Target, a NIPSNAP family containing protein: MRVFQLRTYTLKTPEAAAQYAEIWYAHITSLKAFHIQTHGVFQPLAHERQVIALVSYPENADVPALGAAYMSSDAFRADMAGFDIAMIEKVEETLLGALPASPLQ

Starting binder, a nanobody (VHH): QVKLEESGGGSVQAGGSLRLSCAASGHIGGINFMGWFRQVPGKEREGVARIMAINDLTWYADSVRDRFTISQDNAKNTVYLQMNSLKLEDTAIYYCTLTHAVGGGTREFHEVWGQGTQVTVSS

Here is the predicted structure of the unmutated complex.
Amino acid sequence: MRVFQLRTYTLKTPEAAAQYAEIWYAHITSLKAFHIQTHGVFQPLAHERQVIALVSYPENADVPALGAAYMSSDAFRADMAGFDIAMIEKVEETLLGALPASPLQ
Amino acid sequence: QVKLEESGGGSVQAGGSLRLSCAASGHIGGINFMGWFRQVPGKEREGVARIMAINDLTWYADSVRDRFTISQDNAKNTVYLQMNSLKLEDTAIYYCTLTHAVGGGTREFHEVWGQGTQVTVSS
Repeated sequence: MRVFQLRTYTLKTPEAAAQYAEIWYAHITSLKAFHIQTHGVFQPLAHERQVIALVSYPENADVPALGAAYMSSDAFRADMAGFDIAMIEKVEETLLGALPASPLQ
Repeated sequence: QVKLEESGGGSVQAGGSLRLSCAASGHIGGINFMGWFRQVPGKEREGVARIMAINDLTWYADSVRDRFTISQDNAKNTVYLQMNSLKLEDTAIYYCTLTHAVGGGTREFHEVWGQGTQVTVSS
């Protein structure tokens, strides 16, 4: 059973949010090497400064350690090239278990 | 509390070089990055360069890219800014910053600022 996580990124400006949303094209692919699946990437219709991603981790994953390994990777560095990381104001992380009726399992 | 100890700076003729250093001490959160902002009196501060501790990911403002290089020595929690081919427009107060994540389930980034170092480029 995979562990899901909802990630909400708040960027300092709408322009930074648009830039970060574009980075997620690359993140979807680079995350796969770490067995992290992306189930969706969204922008709230009423919030111009946010990007929301729903991801999942392998069962029994050490989520903090896996995240650190990904961030240390050459792939992550390539994805983030040219983007000022200081434009990320806040990251909200919620770990989720899929309920039996969930289409995502 | 995190404290920043800055060094370097001073006066140099256009085309010259300077090297800034900034050492951080105290309790530093997990995700962190260091770098410099600069400010010309009467104007807003602008980012110059940043480096992320865990992976050496760097960022540069367009105005300094290819002339400035940021690097780090994580064993000393110290970052360096090598400033080459200095121009009159690089004259400013340079502030070392450390930004680190605090909090549990919601990570908010807190910025710590150094005292500032004057860099003056003359013709």

The site spans the target's helical residues between Ala68 and Ala86, nearby loops, and a strand from Glu89 to Glu93. The binder's CDR1 and CDR2 loops meet the helices, while CDR3 runs along the strand. Numbering is sequential along each chain and follows no antibody scheme.

All structures and effects on binding here are computed, not measured. Each trial makes a substitution in the baseline, the best design so far.

## Trial 1: position 33

Were the binder to carry F33M, how would it fare against the baseline? Likely far worse. Phe33 in CDR1 rests on the target's Ile85 and Ala86, whereas the methionine variant has no reliable pose. A flexible chain may support this hydrophobic patch poorly.

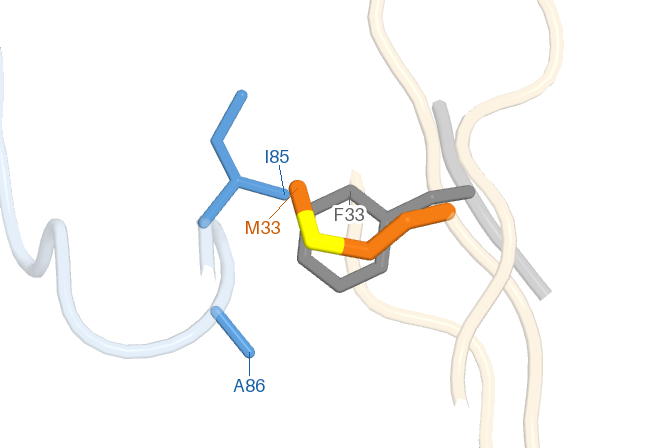
F33M beside Ile85 and Ala86, with the old side chain gray, the new one orange and target residues blue. The close-ups each come from a single predicted structure, whose polar contacts are dashed; only those that persist from model to model count as bonds in the text.

## Trial 2: position 59

Would you keep W59H or drop it? Drop it, as predicted binding suffers greatly. Trp59 in CDR2 covers the target's Gly82, Phe83 and Asp84. With histidine, no convincing complex emerges, perhaps because its smaller, more polar ring covers too little.

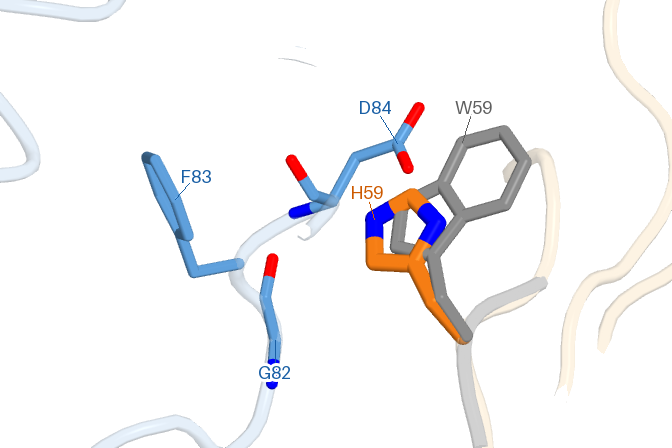
W59H laid onto the earlier pose, near the target's Gly82, Phe83 and Asp84.

## Trial 3: position 31

Does predicted binding rise after I31L? No, it stays about flat, and the baseline stands. Ile31 in CDR1 leans on the target's Met71, which leucine only grazes. Close packing here seems to matter little.

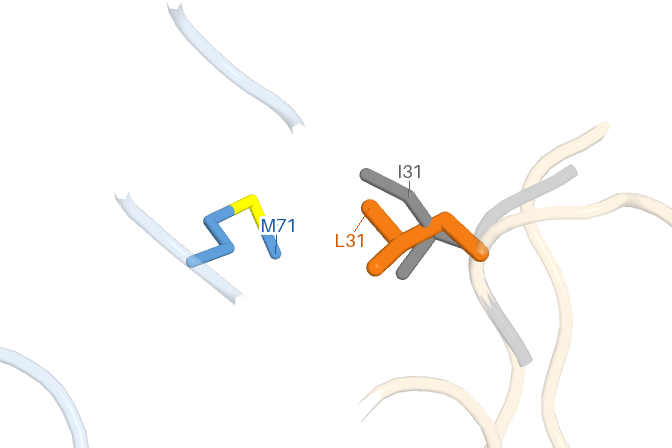
I31L beside the target's Met71.

## Trial 4: position 104

Would G104T bind less well than the baseline? No, it is predicted to bind better, and it becomes the baseline. Neither glycine nor threonine at this CDR3 position touches the target consistently, so contacts do not explain the gain. Threonine might stiffen the glycine-rich loop.

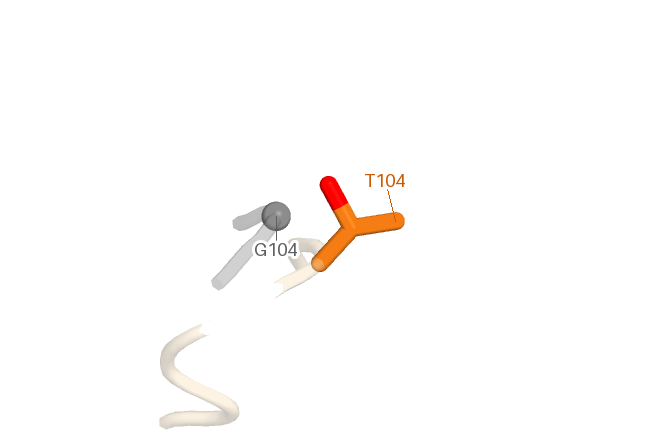
G104T, with no target residue close enough to draw.

## Trial 5: position 56

Is D56F expected to enhance affinity, reduce it or leave it alone? To reduce it sharply. The backbone of Asp56 in CDR2 hydrogen-bonds to the target's Arg77, and the variant cannot be placed with confidence. A bulky ring may disturb the loop shape behind that bond.

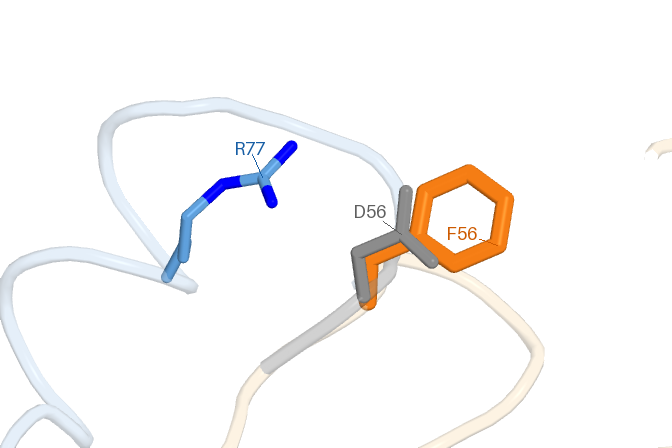
D56F beside the target's Arg77.

## Trial 6: position 106

Does T106L favor binding or disfavor it? The prediction disfavors it. Thr106 in CDR3 lies against the target's Lys90 and Glu92, but leucine reaches only Glu92. Compact, polar threonine probably suits this charged strand surface better.

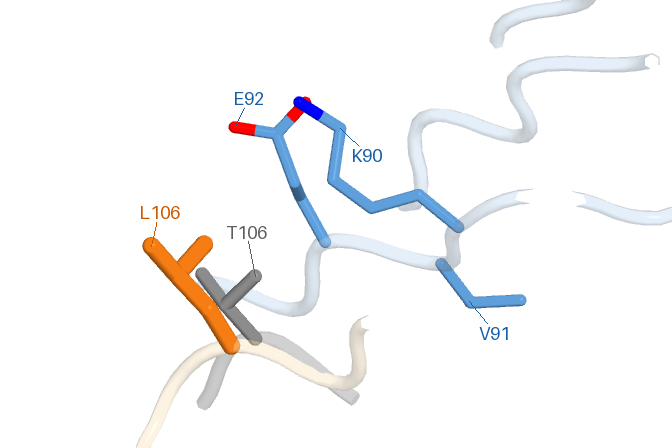
T106L beside the target's Lys90, Val91 and Glu92.

## Trial 7: position 55

How would a binder carrying N55S compare with the baseline? Likely far better, so it is carried forward. Asn55 in CDR2 hydrogen-bonds to the backbone of the target's Met71 and leans on Arg77. Serine gives up both contacts and settles against Phe76, while the bond from its own backbone to Arg77 survives. The binder's Leu57 also gains contact with Arg77. A smaller side chain may let the loop seat more snugly, outweighing the lost hydrogen bond.

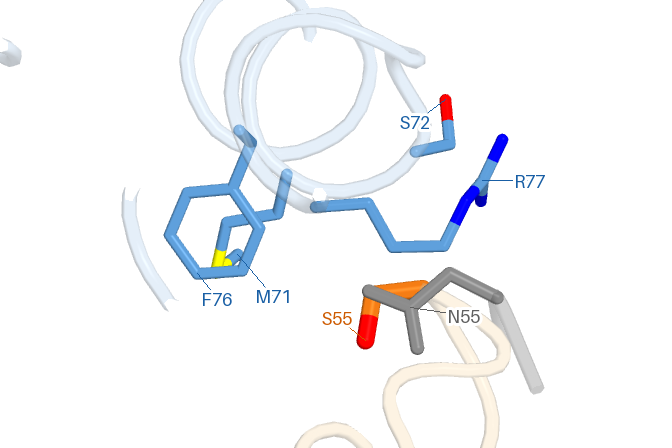
N55S near the target's Met71, Phe76 and Arg77.

## Trial 8: position 107

Is R107W one to keep or to drop? Either would do, since predicted binding hardly shifts, and the baseline stays. Arg107 in CDR3 forms a salt bridge with the target's Glu93 but sits near its like-charged Arg7. Tryptophan removes both interactions, packs against Val91 and Glu93, hydrogen-bonds to Glu93 and retains the backbone pairing with Val91. The binder's Ile54 also picks up the target's Ser72. Gains and losses seem to cancel.

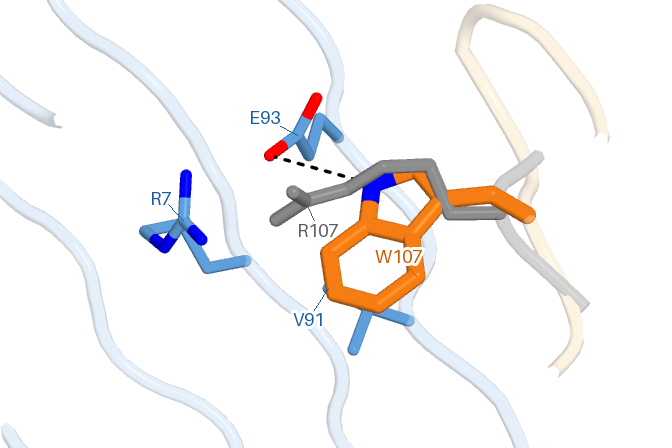
R107W near the target's Arg7, Val91 and Glu93.

## Trial 9: position 108

Does binding rise after E108R? No, it is predicted to fall steeply. Glu108 in CDR3 lies against the target's Lys90, and the arginine variant finds no dependable pose. Repulsion between the two positive charges is a plausible cause.

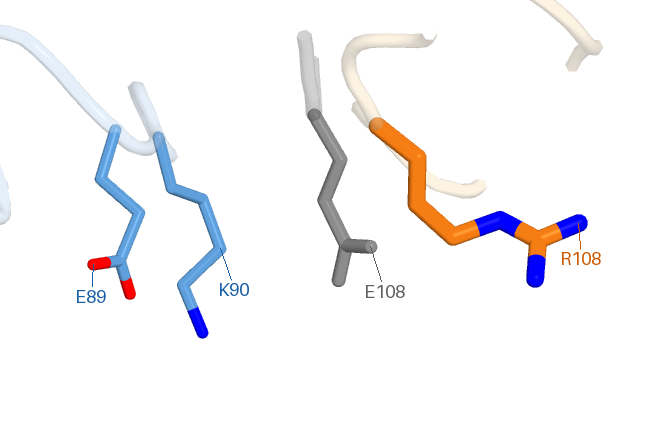
E108R laid onto the earlier pose, near the target's Glu89 and Lys90.

## Trial 10: position 106

Would T106K bind less well than the baseline? Yes, far less well by prediction. Threonine's fit against the target's Lys90 and Glu92 gives way to an uncertain pose. A long, positive chain may be awkward beside Lys90, even with Glu92 nearby.

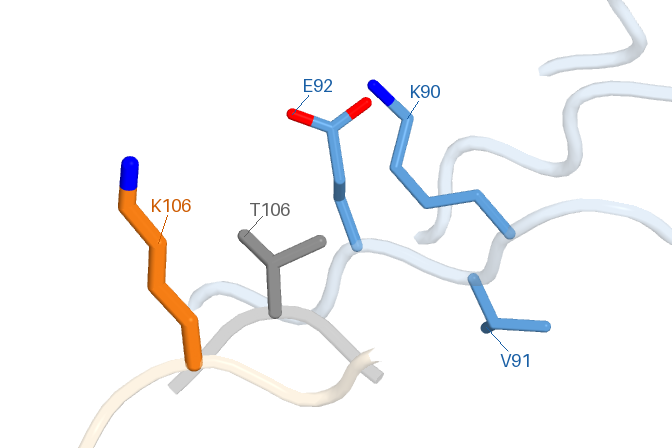
T106K laid onto the earlier pose, near the target's Lys90, Val91 and Glu92.

## Trial 11: position 106

Would you class T106R as affinity-enhancing, affinity-reducing or neutral? It is modelled as affinity-reducing. Arginine packs against the target's Glu92 and forms a salt bridge with it, but trades threonine's packing on Lys90 for a close approach of like charges. Since uncharged leucine also loses ground, size probably matters as well as charge.

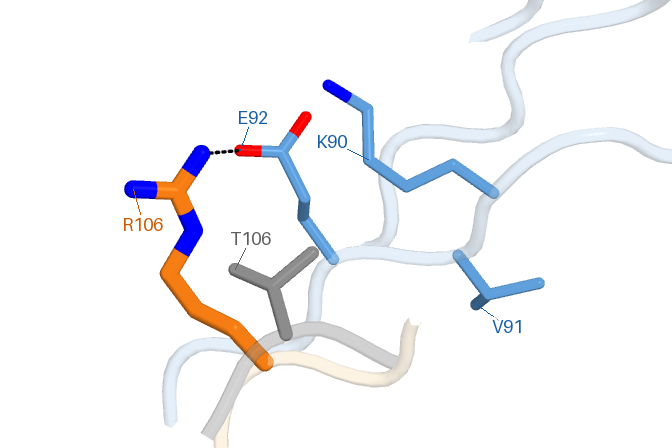
T106R beside the target's Lys90, Val91 and Glu92.

## Trial 12: position 108

Does E108L help binding or hinder it? It is expected to hinder it. Leucine touches the target's Lys90 just as glutamate does, so packing alone does not explain the loss. Together with the arginine result, this suggests that negative charge is useful here.

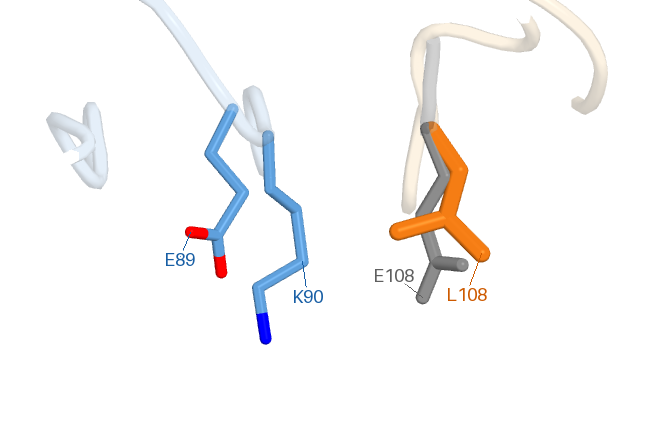
E108L beside the target's Glu89 and Lys90.

## Trial 13: position 59

With W59K, how would the binder fare against the baseline? Likely far worse. In this baseline Trp59 rests on the target's Asp84. Lysine keeps that contact and adds a salt bridge, and the binder's Arg107 no longer sits near the target's Arg7. These seemingly helpful changes leave the drop unexplained, though, as with histidine, the broad ring may be missed.

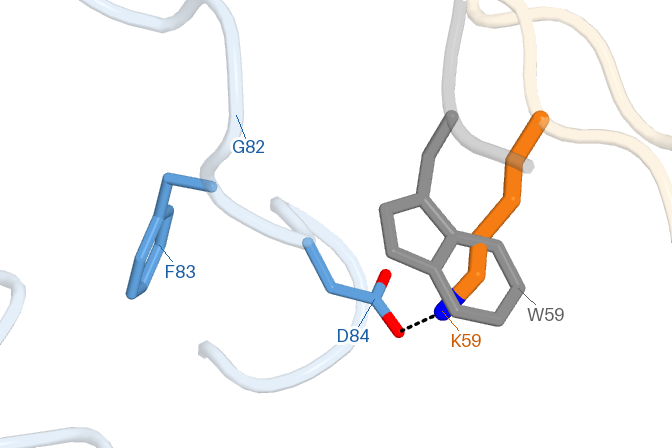
W59K near the target's Gly82, Phe83 and Asp84.

## Trial 14: position 33

Should F33I be kept or dropped? It makes little predicted difference, so Phe33 stays. Isoleucine holds the target's Ile85 but loses Ala86, while the binder's Phe109 gains contact with the target's Glu89. A ring appears dispensable, and isoleucine may pass where methionine does not because it is less flexible.

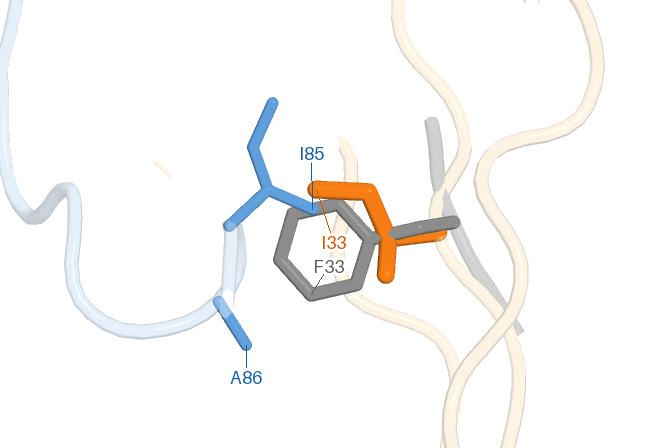
F33I beside the target's Ile85 and Ala86.

## Trial 15: position 54

Does computed binding rise after I54L? No, it falls heavily. Ile54 in CDR2 fits against the target's Ala68 and Met71. Leucine keeps only Met71, and the binder's Ser55 loses the target's Phe76. The two side chains are the same size, so branching close to the backbone probably helps seat the loop.

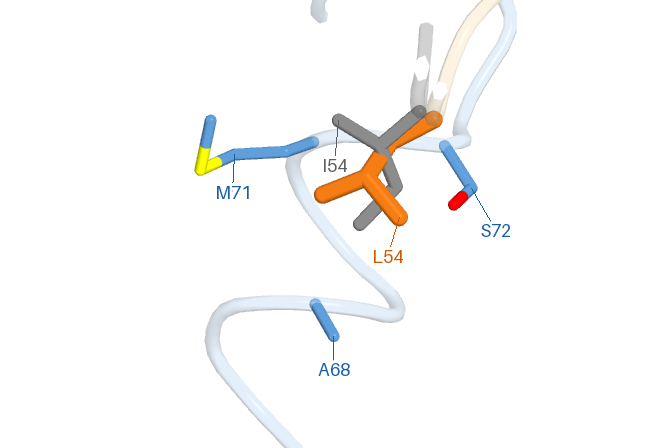
I54L near the target's Ala68, Met71 and Ser72.

## Trial 16: position 57

Would L57V bind more weakly than the baseline? Yes, it is predicted to. Leu57 in CDR2 lies on the target's Arg77 and Met80, and valine touches both plus Phe76. The extra contact does not account for the loss, but the shorter side chain may fill the space less well.

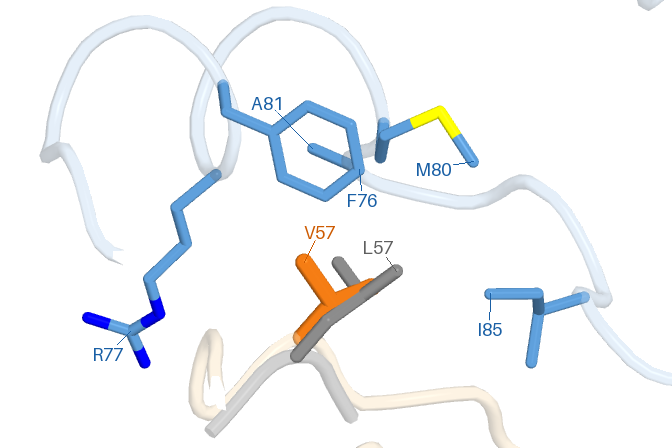
L57V near the target's Phe76, Arg77 and Met80.

## Trial 17: position 107

Is R107L likely to enhance affinity, reduce it or be neutral? Likely to enhance it, and it becomes the baseline. Leucine gives up arginine's salt bridge with the target's Glu93, escapes the like charge of Arg7, and packs against Val91 while preserving their backbone hydrogen bond. Tryptophan also sheds the charge and reaches Val91, yet only ties, so leucine's more modest size may be the advantage.

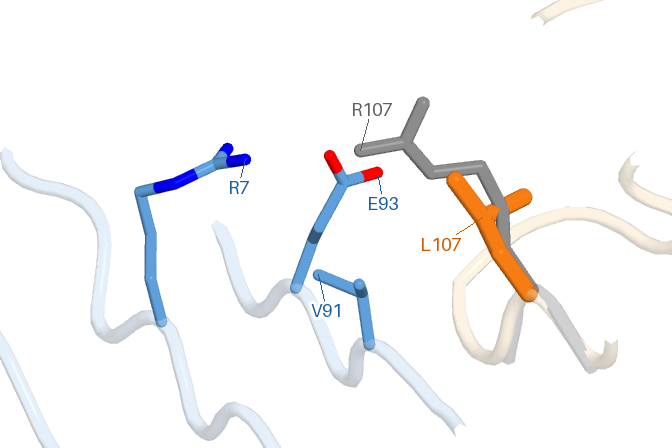
R107L near the target's Arg7, Val91 and Glu93.

## Trial 18: position 55

Does S55D favor binding or disfavor it? The prediction strongly disfavors it. Ser55 sits against the target's Phe76, with its backbone bonded to Arg77, and aspartate leaves no trustworthy pose. A larger, charged group may be costly to bury beside that ring, despite the nearby arginine.

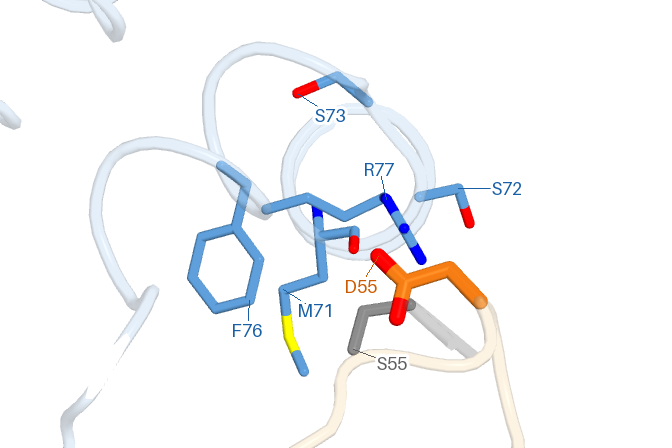
S55D near the target's Met71, Phe76 and Arg77.

## What the predictions favor

The best design carries N55S/G104T/R107L and is predicted to bind far better than the start, with a confidently modelled interface.

Final sequence: QVKLEESGGGSVQAGGSLRLSCAASGHIGGINFMGWFRQVPGKEREGVARIMAISDLTWYADSVRDRFTISQDNAKNTVYLQMNSLKLEDTAIYYCTLTHAVGTGTLEFHEVWGQGTQVTVSS

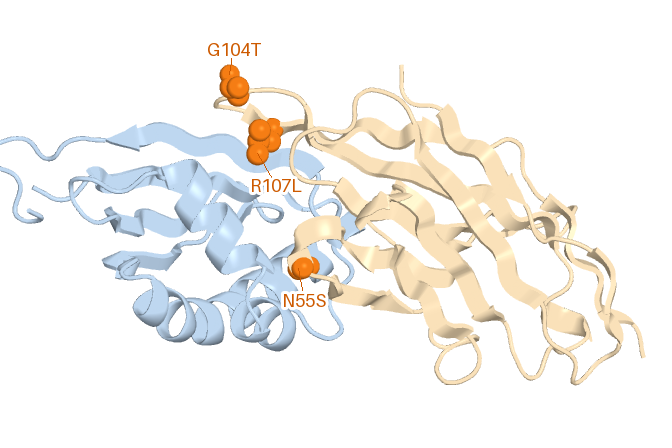
The final complex, with the target pale blue, the binder pale orange and the side chains that differ from the start as orange spheres.

On the helical side, the predictions favor a closely fitted CDR2. The binder's Ile54 lies against the target's Ala68, Met71 and Ser72, small Ser55 against Phe76, Leu57 against Met80 and broad Trp59 against Asp84. Binder position 56 does better with aspartate than with a bulky ring. In CDR1, position 33 takes phenylalanine or isoleucine over the target's Ile85, and position 31 accepts isoleucine or leucine. The binder's Arg50, Met52 and Phe109 also make contact but are untested.

Along the strand, the binder's Gly105 and Leu107 pair through their backbones with the target's Glu93 and Val91. The predictions favor threonine over glycine at binder position 104, compact threonine at 106, a medium-sized hydrophobic side chain at 107 and acidic glutamate at 108. They argue against positive charge beside the target's Lys90, negative charge at binder position 55, methionine at 33, and even conservative swaps at 54 and 57. Above all, they warn against giving up a well-fitting side chain merely to gain a salt bridge.